Binder Design Against a YfcL Family Protein

The target is a YfcL family protein from Colwelliaceae.

Target sequence: MLLENVNTLEQLSQYFDSIVELENDDLLFASSYLRGFIEVAAVDFGDDEQPLSERLAQKVSEQLQIARSELNPNDQQIVSHFWQTLQPAFA

Starting binder sequence: SPPTLPQVLTALRMAVRRLATLLRDNAQAKRGDPVLAAKLQREIEETERAIAMYKAMIKELKRQQ

All structures and effects on binding are computed predictions, untested by experiment.

1. Problem: Binder T21, in the first helix, only grazes target F29. Could you say whether T to I at position 21 is likely to hurt the interaction? Solution: No, it is predicted to help, and I21 is carried forward in what becomes the current lead. Isoleucine also only grazes F29, so the contacts do not explain the gain, though a nonpolar side chain may be a better neighbour for an aromatic ring.

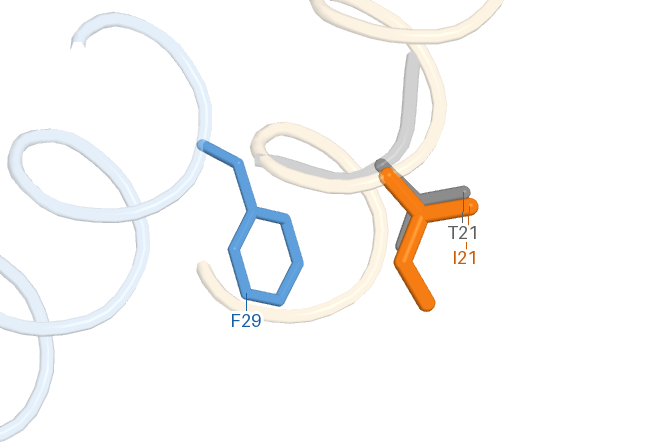
T to I at position 21 beside target F29, with the old side chain gray, the new one orange and target residues blue. Throughout, dashed lines are the polar contacts of just the one model drawn; a bond that most other predictions lack is treated as absent in the text.

2. Problem: Binder A20, in the first helix, nestles against target F29, S32 and Y33. What is the likely effect of A to S at position 20? Solution: A large predicted loss in binding, so the current lead keeps A20. Serine meets the same residues, leaving the loss unexplained by contacts. Partly burying a hydroxyl may be costly in this particular design.

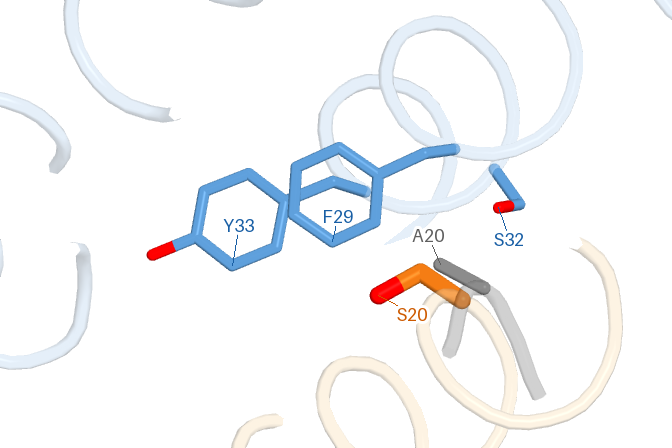
A to S at position 20, with target F29, S32 and Y33.

3. Problem: Binder R13, in the first helix, lies against target F37 and V40 and forms a salt bridge with target E70. State whether R to E at position 13 is favourable or unfavourable for binding. Solution: Unfavourable in the model, and R13 stays. Glutamate retains only V40. Binder L9 loses target V40, binder R17 shifts from target Y33 to F37, and binder L12 and L23 pick up target V40 and L28, respectively. Replacing the salt bridge with a like charge probably contributes to the loss.

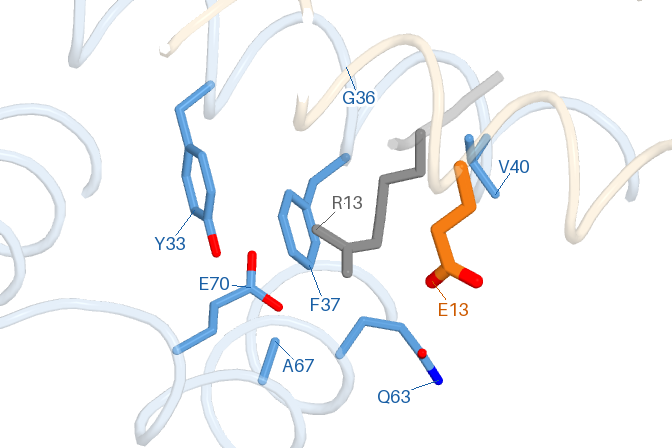
R to E at position 13, with target residues including F37, V40 and E70.

4. Problem: Binder R24, in the first helix, rests on target D25 and F29 and pairs with the charge of target D75. Does R to P at position 24 favour binding or disfavour it? Solution: It is predicted to disfavour it strongly, and the edit is dropped. The variant cannot be placed reliably on the target, so its contacts are unknown. Proline lacks the backbone NH that a helix uses for hydrogen bonding, and it probably distorts the helix as well as removing the salt bridge.

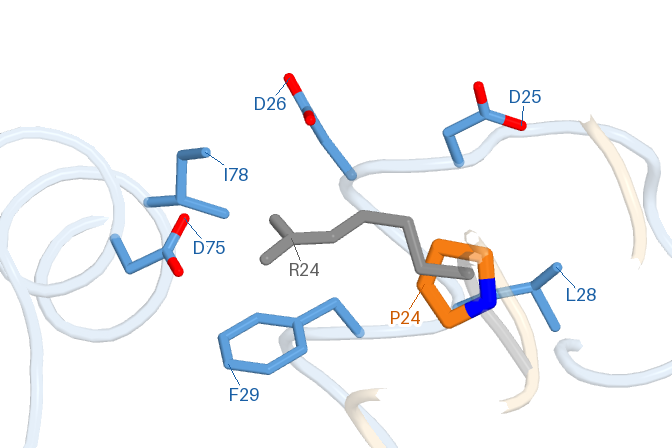
R to P at position 24, overlaid on the current lead's pose, with target residues including D25, F29 and D75.

5. Problem: Binder R13 still contacts target F37 and V40 and bridges to target E70. Is R to K at position 13 likely to hurt the interaction? Solution: Yes, it is predicted to hurt it greatly, so R13 remains. Lysine merely brushes V40 and makes no bridge to E70. Binder L9 again loses target V40. New contacts from binder L12, L23 and R24 to target V40, L28 and D26, respectively, do not compensate. Since both lysine and glutamate fall short, arginine's reach and flat guanidinium group probably matter beyond its charge.

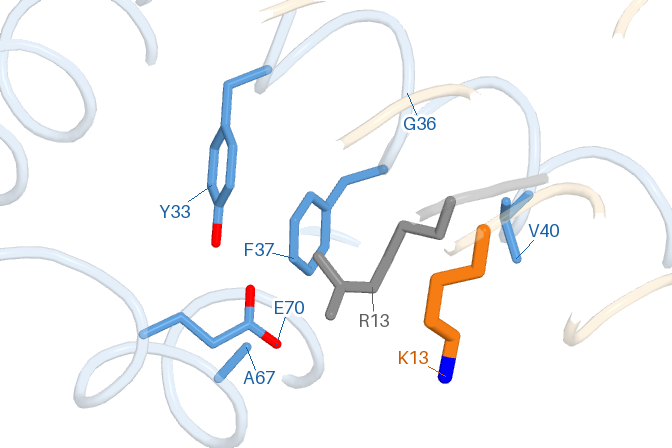
R to K at position 13, with target residues including F37, V40 and E70.

6. Problem: Binder R17, in the first helix, leans on target Y33, forms a salt bridge with target E70 and hydrogen bonds to its backbone. What is the likely effect of R to L at position 17? Solution: A loss in predicted binding, and R17 is retained. Leucine fits against target F29, Y33 and E70 without polar bonds. Binder L12, R13 and V16 gain contacts, but L9 loses target V40 and V43, and R13 loses V40. The missing polar link to E70, or these wider shifts, may be responsible.

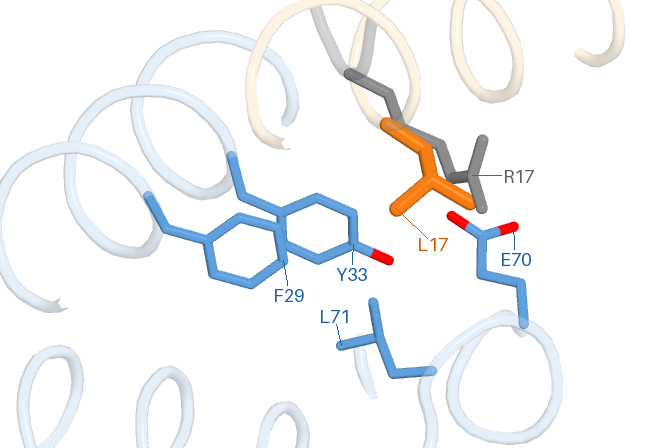
R to L at position 17, with target F29, Y33, E70 and L71.

7. Problem: Binder A27, late in the first helix, makes faint contact with target D25 and L28. State whether A to Q at position 27 is favourable or unfavourable for binding. Solution: Favourable by prediction, so Q27 joins I21 in the current lead. Glutamine lightly touches target E23 as well as D25 and L28, and binder L23 now settles against L28. The longer polar side chain may help seat this end of the helix.

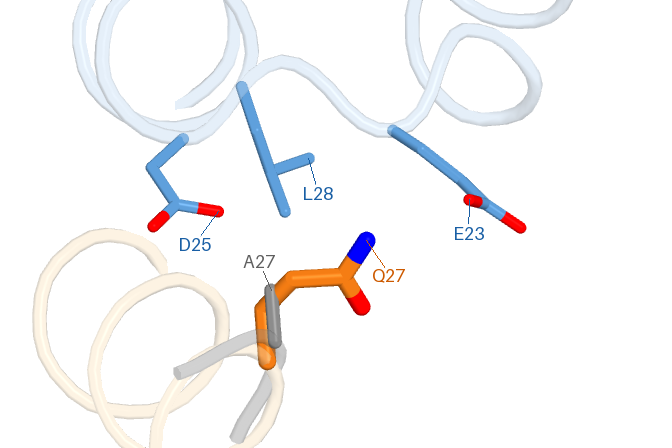
A to Q at position 27, with target E23, D25 and L28.

8. Problem: Binder L9, early in the first helix, covers target V40 and V43. Does L to G at position 9 favour binding or disfavour it? Solution: It strongly disfavours modelled binding, and L9 stays. Glycine keeps no lasting contact with the target. The edit probably uncovers a hydrophobic patch, and glycine's flexibility may also loosen the helix.

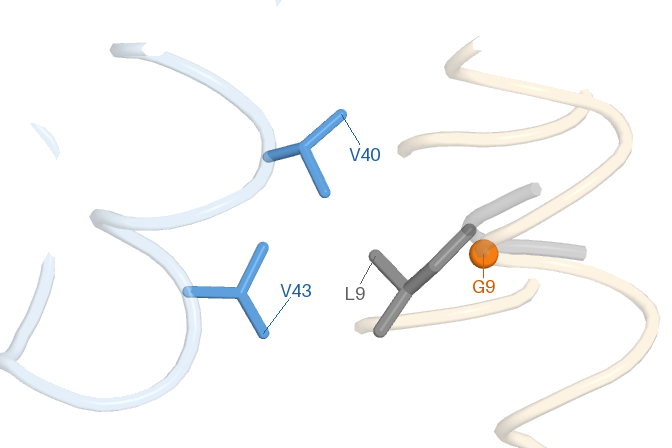
L to G at position 9, with target V40 and V43.

9. Problem: Binder I21 just reaches target F29. Could you say whether I to W at position 21 is likely to hurt the interaction? Solution: Yes, it is expected to, so the current lead keeps I21. Tryptophan presses against target F29, Y33 and L71, while binder R17 loses its hydrogen bond to the backbone of target E70. The large ring may crowd its neighbours enough to outweigh the added contact.

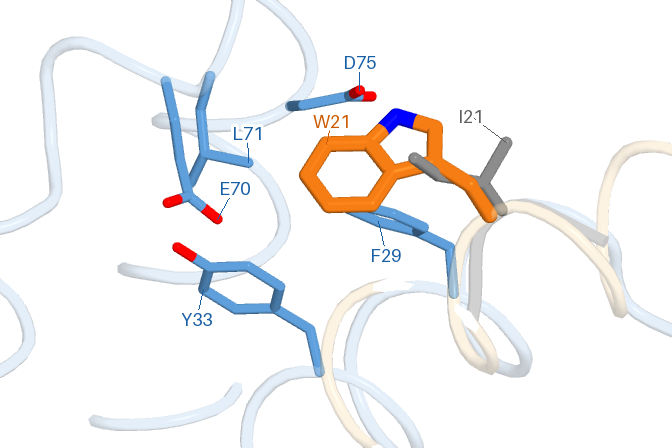
I to W at position 21, with target residues including F29, Y33 and L71.

10. Problem: Binder Q27 skims target E23, D25 and L28. What is the likely effect of Q to Y at position 27? Solution: A large loss in computed binding, and Q27 remains. Tyrosine lies against E23 and D25 and hydrogen bonds to the E23 backbone, but binder R31 loses its salt bridge with target D25. The bulky ring plausibly gets in the way of that charge pair.

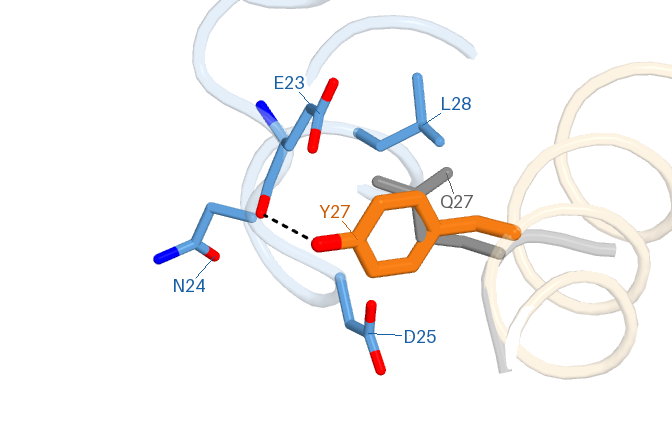
Q to Y at position 27, with target E23, N24, D25 and L28.

11. Problem: Binder V16, midway along the first helix, sits on target G36. State whether V to Y at position 16 is favourable or unfavourable for binding. Solution: Favourable in the model, and the current lead now carries Y16, I21 and Q27. Tyrosine spans target R35, G36 and E39 and hydrogen bonds to E39. Binder Q27 gains a hydrogen bond to the backbone of target E23, while binder R17 loses its bond to that of target E70. Having no side chain, G36 probably leaves room for a ring whose hydroxyl can reach the nearby acid.

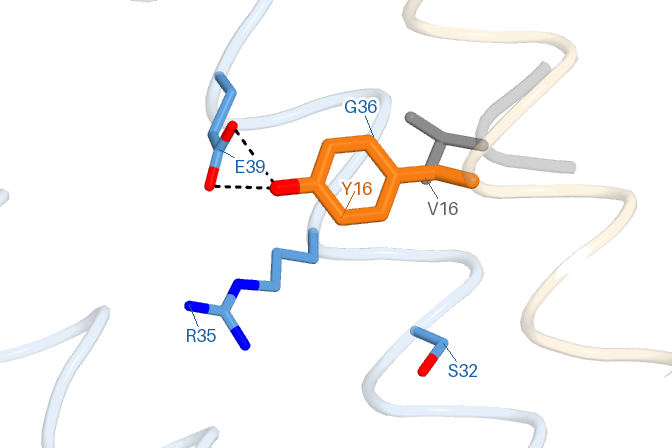
V to Y at position 16, with target S32, R35, G36 and E39.

12. Problem: In this current lead, binder A20 still rests against target F29, S32 and Y33. Does A to S at position 20 favour binding or disfavour it? Solution: Neither, it seems from the prediction, and A20 is kept. Serine has the same neighbours, and binder R17 adds close contact with target E70. This edit gives a large predicted loss in step 2, so Y16, Q27 or both may make the hydroxyl easier to accommodate.

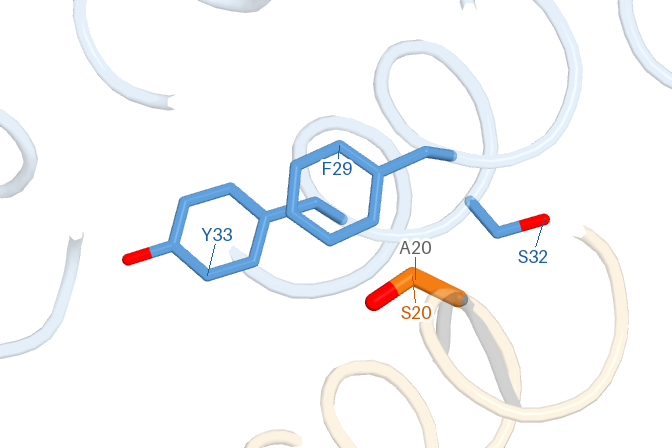
A to S at position 20, with target F29, S32 and Y33.

13. Problem: Binder K62, in the second helix, lies along target V43 and hydrogen bonds to the backbone of target V43 and G46. Is K to I at position 62 likely to hurt the interaction? Solution: No, the predicted interaction stays about the same, and the current lead is unchanged. Isoleucine only grazes V43, the hydrogen bonds disappear, and binder L9 also loses V43. Those bonds may be worth little because water competes for them.

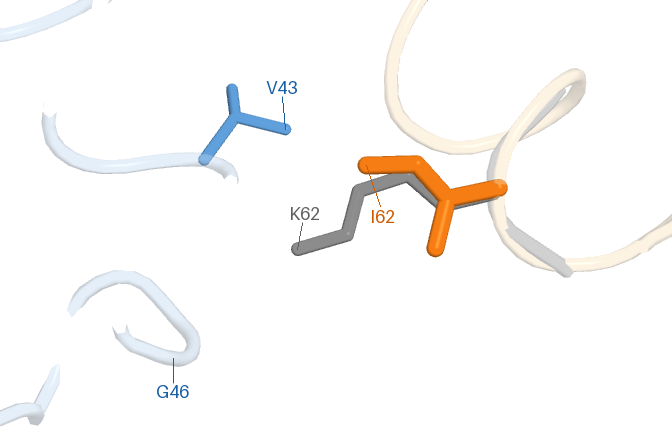
K to I at position 62, with target V43 and G46.

14. Problem: Binder Q28, late in the first helix, has only slight contact with target D25. What is the likely effect of Q to M at position 28? Solution: No real change in predicted binding, so Q28 stays. Methionine touches D25 just as lightly, suggesting that this position is too peripheral for the swap to matter.

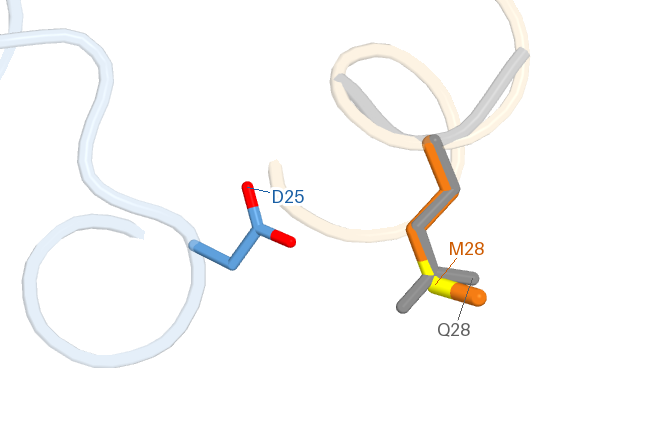
Q to M at position 28, with target D25.

15. Problem: Binder L12, in the first helix, brushes target E39 and V40. State whether L to Y at position 12 is favourable or unfavourable for binding. Solution: Neither; it looks neutral in the model and is not adopted. Tyrosine rests on E39, binder K55 bridges to target D48, and binder I58 meets target V43. However, binder Y16 and Q27 lose their hydrogen bonds to target E39 and E23, and binder L23 leaves target L28. The gains and losses probably cancel.

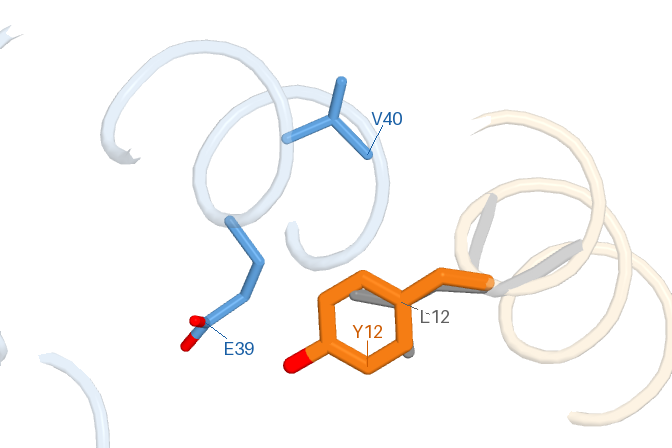
L to Y at position 12, with target E39 and V40.

16. Problem: Binder R17 contacts target Y33 and forms a salt bridge with target E70. Does R to N at position 17 favour binding or disfavour it? Solution: Neither, by prediction, and R17 remains. Asparagine keeps Y33 and hydrogen bonds to E70. Together with leucine in step 6, this suggests that a polar link to E70 matters more here than a positive charge.

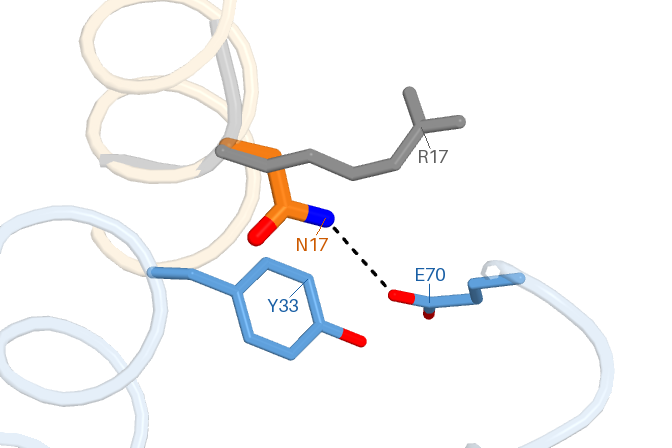
R to N at position 17, with target Y33 and E70.

17. Problem: Binder A20 sits among target F29, S32 and Y33. Could you say whether A to F at position 20 is likely to hurt the interaction? Solution: Yes, the predicted loss is large, so A20 stays. Phenylalanine contacts target F29, Y33 and L71 but misses S32. Binder R17 comes off target Y33, binder R24 comes off target D25, and binder Q27 loses its bond to the backbone of target E23. The ring probably exceeds the available space and displaces the helix.

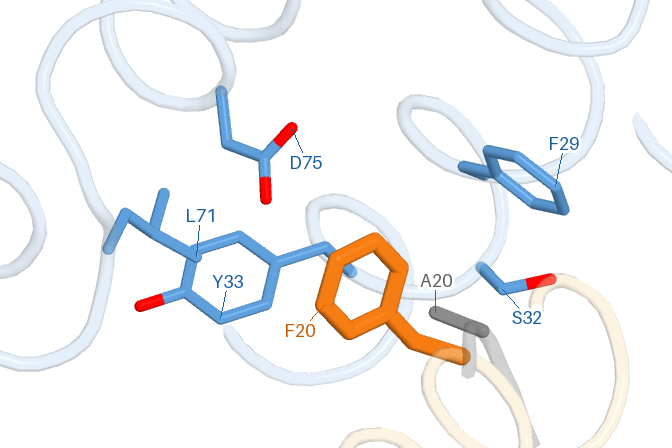
A to F at position 20, with target residues including F29, S32, Y33 and L71.

18. Problem: Binder Q27 lies against target E23 and L28 and hydrogen bonds to the E23 backbone. What is the likely effect of Q to H at position 27? Solution: No real change in modelled binding, and Q27 is kept. Histidine preserves those contacts and adds a hydrogen bond to target D25. Binder Q28 also engages D25, and binder R17 settles against target E70. Unlike tyrosine, the smaller ring spares binder R31's salt bridge, which may explain why it is tolerated.

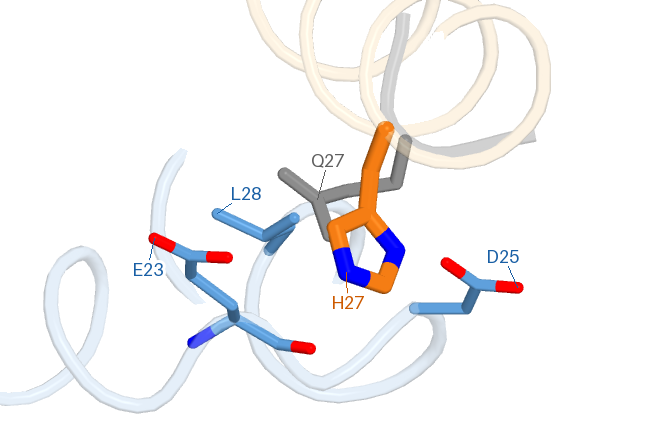
Q to H at position 27, with target E23, D25 and L28.

The best design overall comes from step 11 and combines T to I at position 21, A to Q at position 27 and V to Y at position 16. It is predicted to bind far better than the start, and its interface is modelled with confidence.

Final binder sequence: SPPTLPQVLTALRMAYRRLAILLRDNQQAKRGDPVLAAKLQREIEETERAIAMYKAMIKELKRQQ

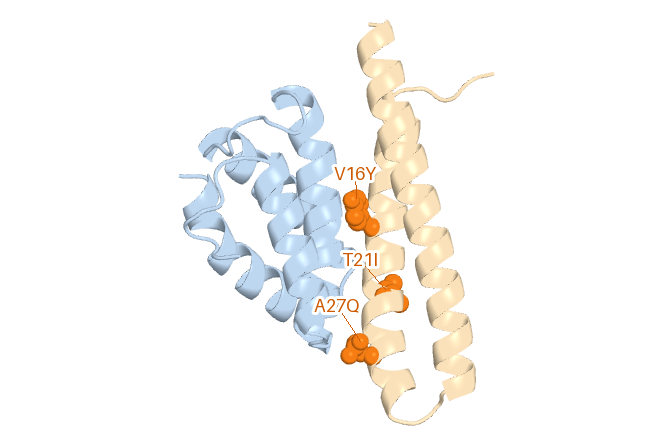
The final complex, with the target pale blue, the binder pale orange and the edited side chains Y16, I21 and Q27 as orange spheres.

The predictions favour an interface carried mainly by the binder's first helix. It needs a hydrophobic side chain such as leucine at position 9 over target V40 and V43, and arginine at 13 for target F37 and E70. Tyrosine at 16 suits target G36 and E39, while position 17 calls for a polar partner for target E70. Position 20 should stay small against target F29, S32 and Y33, with alanine safer than serine, and isoleucine is preferred at 21. Glutamine or histidine suits position 27 beside target E23 and L28, with binder R24 and R31 pairing with target D75 and D25. Binder positions 12, 28 and 62 each tolerate the one edit tried.

The predictions argue against glycine at 9, lysine or glutamate at 13, leucine at 17 and proline at 24. They also argue against large aromatic rings at 20, 21 and 27, where new contacts come at the expense of neighbouring ones.